# Side-chain changes in a nanobody directed at a DUF4326 domain-containing protein

The starting design is a 125-residue nanobody (VHH) that sits against a largely helical surface of a DUF4326 domain-containing protein, using CDR2, CDR3 and part of its framework. All structures described here are computed models, and the binding outcomes are predictions drawn from them rather than measurements.

Target sequence: MKPDITVVNKHHKAVGEYIGRGSPLGNPIPINNEIGDTRTVVIAKYKVWLDQKIADEDPVVCNELNRLAHIVMQDKPLRLVCYCKPQACHGDVIRAVLLKALKDLK

Starting design: QVQLQESGGGLVQAGGSLRLSCAASGHTSSIAAMGWFRQAPGKEREFVGAIRFFGRRTSYADSVKDRFTISRDNAKNTVYLEMNNLKPEDTAVYYCAAGDGLFGKVISESDYIYWGQGTQVTVSS

Backbone model:
């Protein structure tokens, strides 16, 4: 059926799966205001990082991605909880990867 | 709750080709990878090859690399093993297996939940 994956902001008391710093999928790439990093640049670097972890079959990242995907495969809504919404964030990258993987199962 | 049925085994002369099929039925929505293992008489079961459905990534044991090809027919929930240039040492019971991992490695028996009953492949010299 249609997968239900949304990225939500933690300070709106959202309940779901935390994807911020300290979690396996937390963005390791800080915004460096001294060199003018934009949100777009940081998110693009995160995408490169995540794609590499998947390609390397890194067990920490891959096990967490599998755990999240299995929630959706059980027809349950998946809430990816971070601190950055409504602004674009690394959660949007995770959502896109999960949706693509679930689509490829068909 | 998932059933796997292998077919296509048989007797073939060395240098020949054979195509195995594995059809999945039941609650197939949880399947994210399918693979093949084989067991020769008196030996332990060994990995042959697998396909992960995300990205259609294939992996093969070194002993069959460049001779065997795995493919998937999504519409039929079926995975195929095309075996070319067969050798007597390829003689074994071939088992189909299925697991639920979209990401990560799929080369170990512990990565698989469901197993078929096996089909005999015999390669004569």

Numbering runs sequentially along each chain and follows no antibody scheme. In the binder's CDR3, Phe103 lies in a mostly hydrophobic patch formed by target helices, and Leu102 covers the adjoining surface. Both hydrogen-bond through their backbones to target Asn66, while binder Asp100 does the same with target His70. In CDR2, Arg52 forms a salt bridge with target Glu57, and binder Phe53, Phe54 and Gly55 meet the target's C-terminal helix. Framework residues Arg72 and Asn74 hydrogen-bond to the backbone at the end of the target chain.

Step 1. Phe103Tyr adds a hydroxyl to the CDR3 ring that contacts target Ile54, Cys62, Leu65, Asn66, Val97, Leu98 and Ala101. Predicted affinity is lower than for the starting design, which remains the working design. Tyrosine keeps the backbone hydrogen bond but loses target Leu98 and Ala101, and binder Asp100 gains a hydrogen bond to target His70. The hydroxyl probably fits poorly in these nonpolar surroundings.

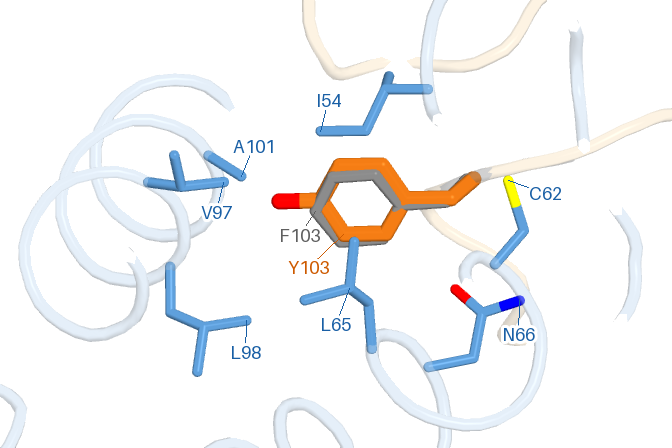
Phe103Tyr, with the old side chain in gray, the new one in orange and target residues, including Ile54, Leu65 and Leu98, in blue. These views use one predicted model apiece and draw its polar contacts as dashes; a bond that most other predictions lack is treated as absent in the text.

Step 2. Ser30Asp places a negative charge in CDR1, where the serine only grazes target Met73. The change is predicted to be neutral and is not kept. Aspartate is just as peripheral, which may explain the indifference, and added packing between binder Asp100 and target His70 brings no evident benefit.

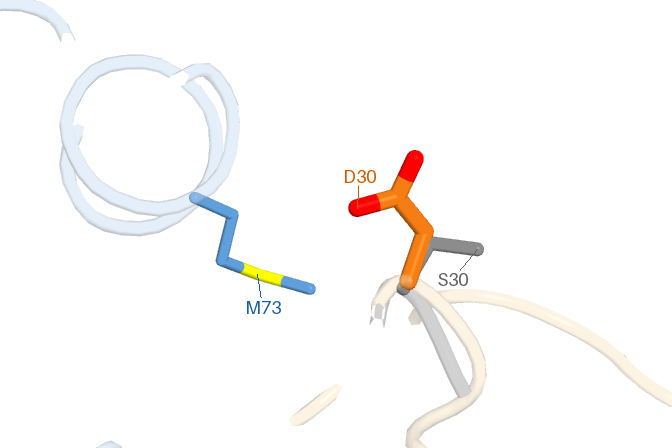
Ser30Asp beside target Met73.

Step 3. Asp100Ser shortens and neutralizes the CDR3 residue whose backbone bonds to target His70. The calculation disfavors it, so aspartate stays. Serine loses that bond and only brushes target His70 and Met73, while binder Leu102 loses its packing against Met73. Because the missing bond involves the backbone, the aspartate side chain may act indirectly, by positioning the loop.

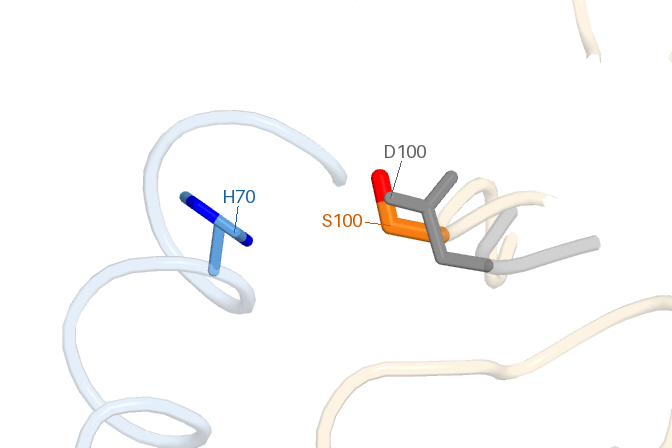
Asp100Ser beside target His70.

Step 4. Ser29Pro restricts the CDR1 backbone at a residue in marginal contact with target Met73 and Leu105. Predicted affinity is essentially unchanged, and the change is set aside. Proline makes the same faint contacts, and binder Arg57 gains a hydrogen bond to the backbone of target Ala55. This edge of the interface seems to tolerate stiffening without profiting from it.

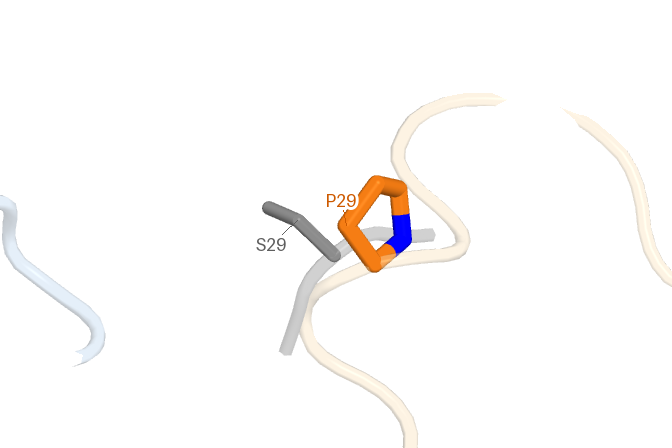
Ser29Pro, with no target residue near enough to be drawn.

Step 5. Phe103Gln puts a polar amide in place of the ring lying among target Ile54, Leu65, Val97 and their neighbors. Predicted affinity decreases sharply, and phenylalanine is retained. The variant cannot be placed reliably on the target, so its contacts are unknown. Glutamine presumably pays to shed water while replacing little of the ring's hydrophobic packing.

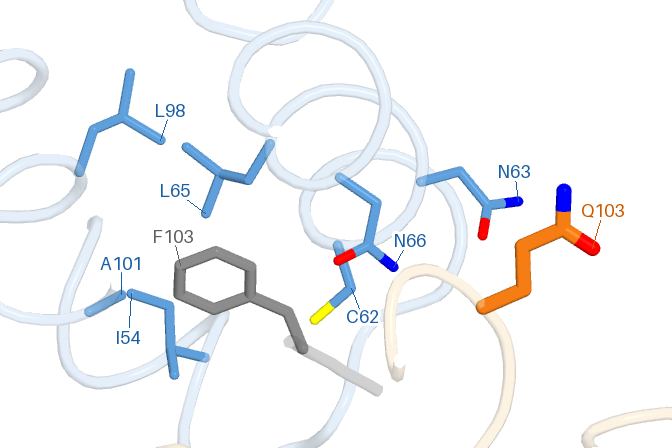
Phe103Gln laid onto the working design's pose, with target residues including Ile54, Leu65 and Leu98.

Step 6. Leu102Arg introduces a long, charged side chain where the binder's leucine rests against target Ala69, Met73, Ala101 and Leu105. This is expected to hurt binding and is not adopted. Arginine keeps the backbone bond to target Asn66 and trades Ala69 for the target's own Leu102. However, binder Asp100 loses its bond to target His70, and binder Phe103 loses target Leu98, although the bond from binder Arg57 to target Ala55 appears. Fitting a bulky cation onto this nonpolar surface probably disturbs the rest of CDR3.

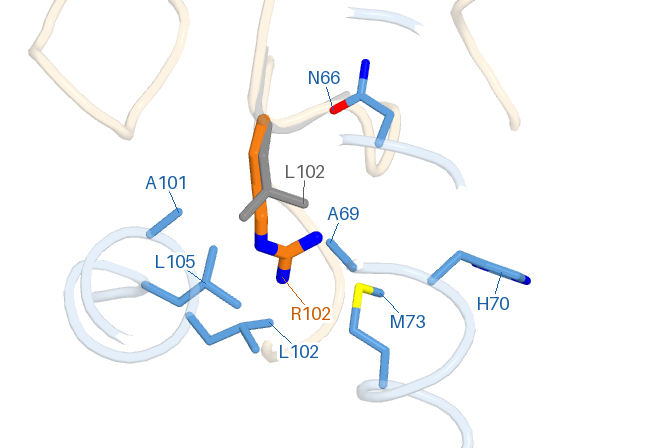
Leu102Arg with target residues including Ala69, Met73, Ala101 and Leu105.

Step 7. Phe103Leu substitutes a smaller aliphatic group for the ring that spans the target patch from Ile54 to Ala101. The change is predicted to be deleterious and is dropped. Leucine retains target Ile54, Cys62 and Leu65 and the bond to Asn66, but no longer reaches Val97, Leu98 or Ala101. Binder Leu102 also loses target Met73. Hydrophobicity alone appears insufficient without the size and shape to cover the patch.

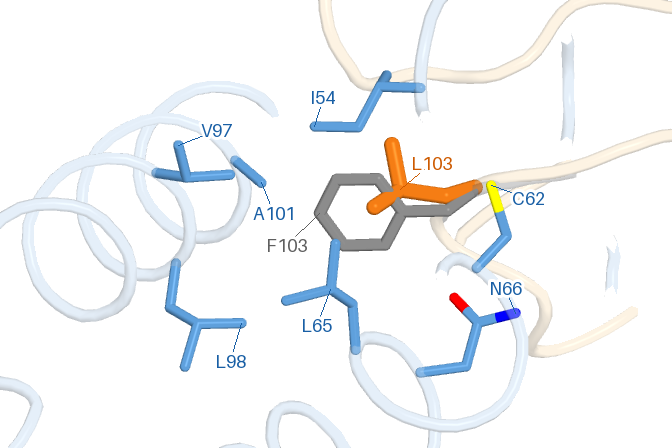
Phe103Leu with target residues including Ile54, Cys62, Val97 and Leu98.

Step 8. Lys105Pro replaces a CDR3 lysine that lies against target Glu57 without forming a salt bridge. Predicted affinity increases, and this variant becomes the working design. Proline also lies against Glu57, so the contacts do not explain the gain. One possibility is that its ring restrains the loop in a shape that presents nearby Phe103 to the target.

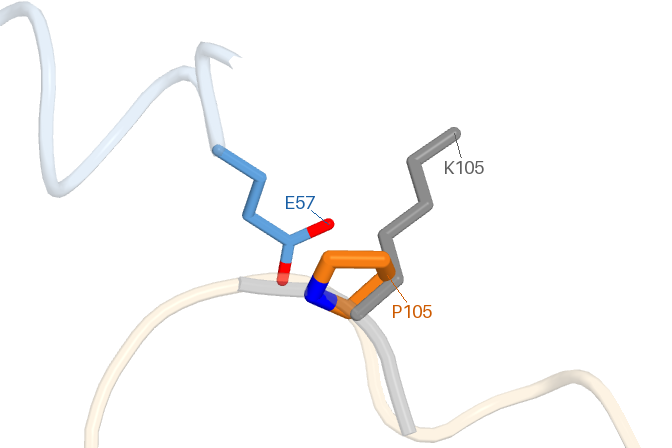
Lys105Pro beside target Glu57.

Step 9. Ser30Ile puts a branched hydrophobic group on the CDR1 position that skims target Met73. Relative to the working design, now carrying Pro105, predicted affinity is about the same, and serine stays. Isoleucine engages Met73 no more closely, and binder Leu102 loses its packing there. Position 30 seems too peripheral for either charge or hydrophobicity to matter much.

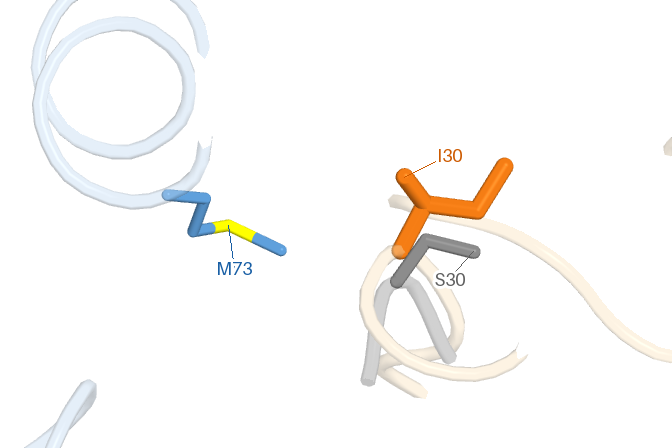
Ser30Ile beside target Met73.

Step 10. Gly101Pro constrains a flexible CDR3 residue that lightly touches target Asn66. The calculation neither favors nor disfavors it, and it is not carried forward. Proline makes glancing contact with target Asn66 and His70, and binder Leu102 picks up target Leu102. The loop apparently does not need glycine's conformational freedom here.

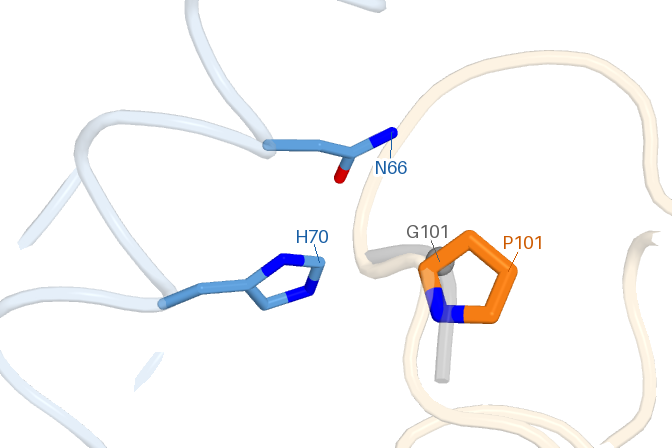
Gly101Pro with target Asn66 and His70.

Step 11. Asp100Gly removes the side chain from the CDR3 residue that hydrogen-bonds to target His70. Predicted affinity is much lower, and the working design stands. Glycine has no persistent contact with the target, binder Leu102 loses target Met73, and framework Asn74 loses its bond to target Lys106. Together with the serine result, this suggests that aspartate helps organize CDR3, with glycine's flexibility adding to the cost of removing it.

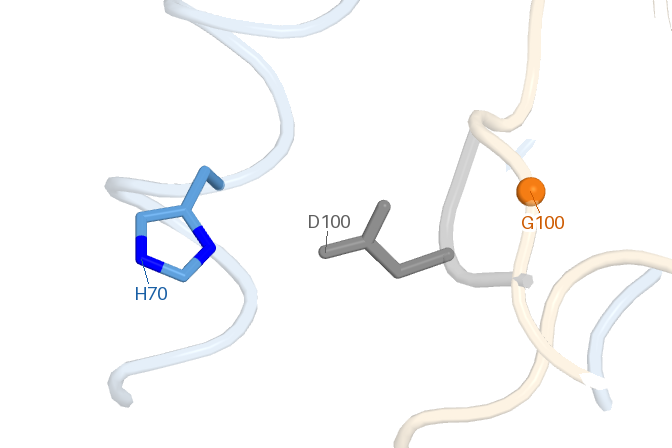
Asp100Gly beside target His70.

Step 12. Leu102Val shortens the CDR3 side chain that, in the working design, contacts target Met73, Ala101 and Leu105. The change is predicted to be beneficial and joins Pro105 in the working design. Valine preserves the backbone bond to target Asn66 but gives up the leucine's packing, so the contacts do not account for the improvement. A compact, β-branched residue may steady the loop or let it seat more easily, which would also fit the unfavorable prediction for the larger arginine.

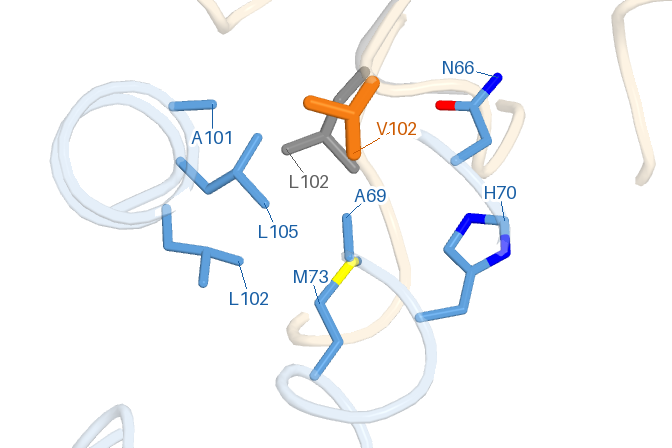
Leu102Val with target residues including Asn66, Met73, Ala101 and Leu105.

Step 13. Phe53Leu exchanges the CDR2 ring resting on target Leu105 for a smaller hydrophobic group. Predicted affinity decreases, so the ring is kept. Leucine makes no lasting target contact, and neighboring binder Phe54 shifts from target Lys100 and Ala101 to target Met73, Leu102 and Leu105. The salt bridge between binder Arg52 and target Glu57 is also lost. Phe53 therefore seems to hold CDR2 in register as well as supplying a contact of its own.

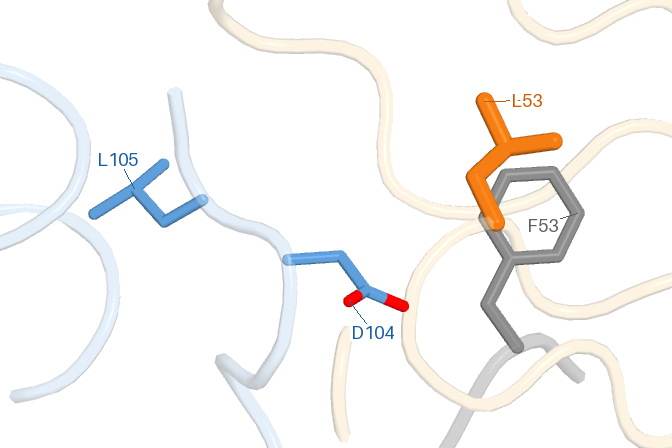
Phe53Leu with target Asp104 and Leu105.

Step 14. Phe103Lys places a flexible, positively charged chain where the ring meets target Ile54, Leu65, Leu98 and the surrounding patch. It is strongly disfavored by the calculation and is discarded. As with glutamine, modeling yields no trustworthy bound arrangement. The likely cause is the loss of the ring combined with the cost of burying a charge among nonpolar residues.

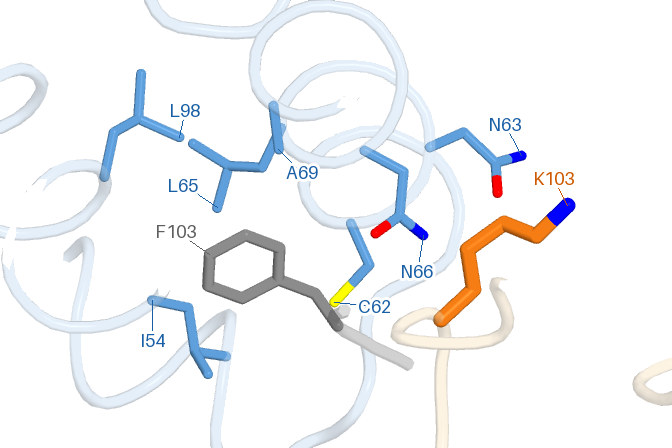
Lysine from Phe103Lys laid onto the working design's pose, with target residues including Ile54, Leu65 and Leu98.

Step 15. Gly101Asn adds a polar side chain at the CDR3 position that grazes target Asn66. It is expected neither to help nor to hurt, and glycine remains. Asparagine touches Asn66 just as lightly, while binder Val102 gains target Ala69 and binder Pro105 loses target Glu57. Like proline, it probably engages the target too little to matter.

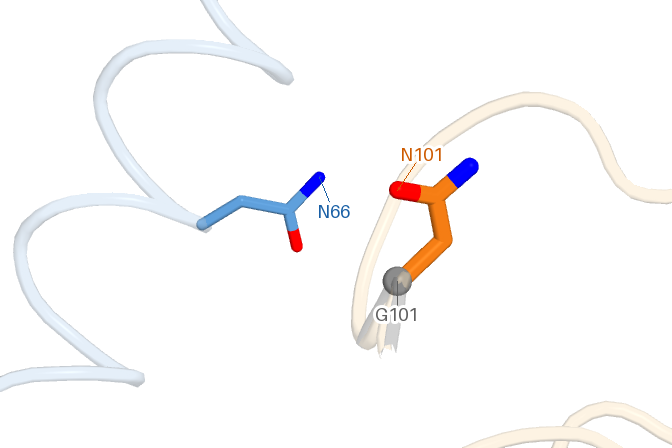
Gly101Asn beside target Asn66.

Step 16. Gly55Arg adds a long, basic side chain to the CDR2 residue whose backbone bonds to target Asp104. Predicted affinity stays about level, and the change is not taken up. Arginine keeps that bond and forms a salt bridge with target Asp51, and binder Val102 gains target Ala69. The cost of desolvating and ordering the arginine may cancel what the ion pair offers.

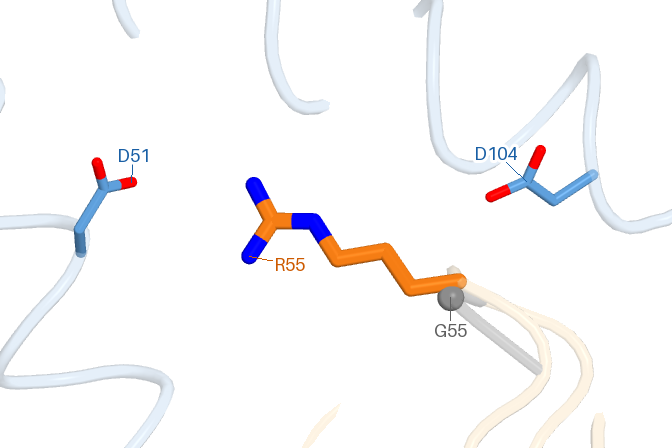
Gly55Arg with target Asp51 and Asp104.

Step 17. Val106Thr swaps a methyl for a hydroxyl on a CDR3 residue with no persistent target contact. The change is predicted to be neutral, leaving the working design as it is. Threonine likewise stays clear of the target, though binder Val102 again picks up target Ala69. Its similar shape probably makes it an easy substitute.

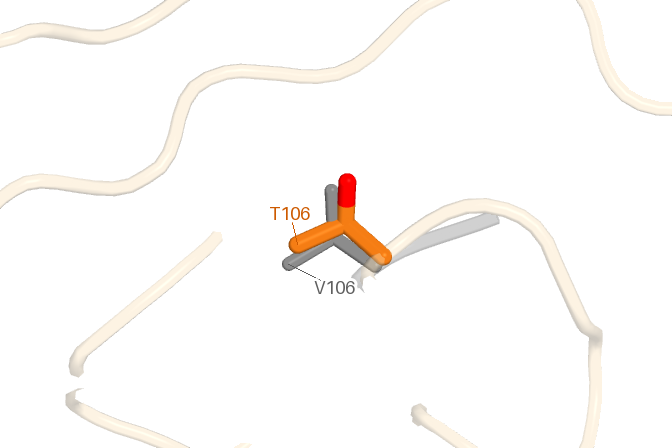
Val106Thr, with no target residue close enough to be shown.

Step 18. Ile107Thr makes the next CDR3 residue, also without a stable target contact, smaller and more polar. Predicted affinity hardly moves, and isoleucine is retained. Threonine gains no contact, consistent with a position outside the binding surface.

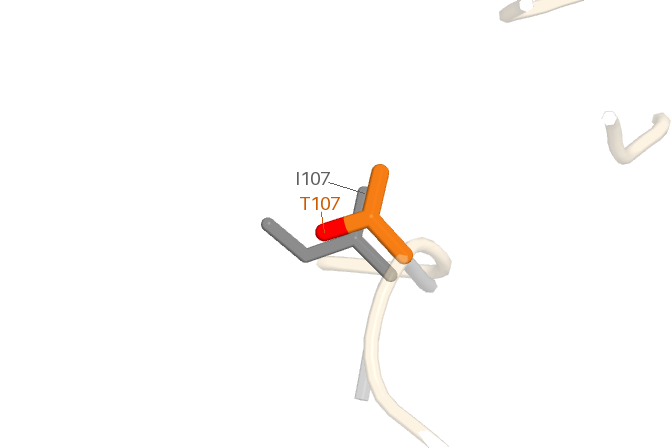
Ile107Thr, with no target residue within drawing range.

The best design overall carries Lys105Pro and Leu102Val. Its predicted affinity is much higher than that of the starting design, and its interface is modeled with confidence.

Final design: QVQLQESGGGLVQAGGSLRLSCAASGHTSSIAAMGWFRQAPGKEREFVGAIRFFGRRTSYADSVKDRFTISRDNAKNTVYLEMNNLKPEDTAVYYCAAGDGVFGPVISESDYIYWGQGTQVTVSS

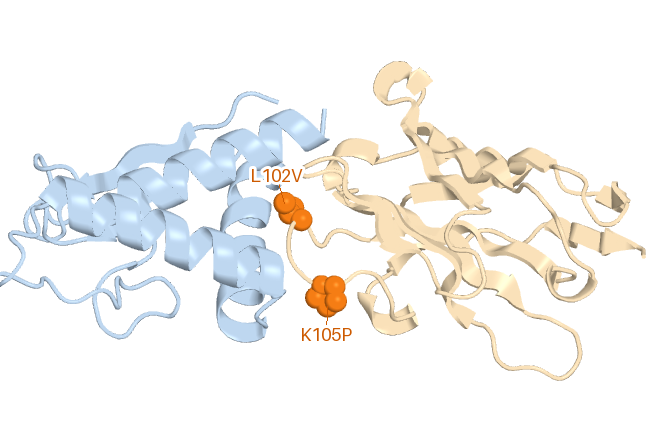
The whole final complex, with the target in pale blue, the binder in pale orange and the changed side chains, Val102 and Pro105, as orange spheres.

Against this target, the predictions favor a phenylalanine at binder position 103, spanning the hydrophobic patch around target Ile54, Leu65, Val97 and Leu98, with backbone hydrogen bonds from binder positions 102 and 103 to target Asn66. Around this anchor they favor aspartate at 100, beside target His70, a compact valine at 102 and proline at 105, all perhaps for their effect on loop shape. In CDR2 they prefer phenylalanine to leucine at 53, against target Leu105. Binder Arg52, Phe54, Arg72 and Asn74 complete the modeled interface through a salt bridge, packing and hydrogen bonds, although no step tests them directly.

The substitutions most disfavored are glutamine or lysine at binder position 103 and glycine at 100, followed by tyrosine or leucine at 103, serine at 100, arginine at 102 and leucine at 53. The changes tried at 29, 30, 55, 101, 106 and 107 are predicted to make little difference, even when one adds a salt bridge.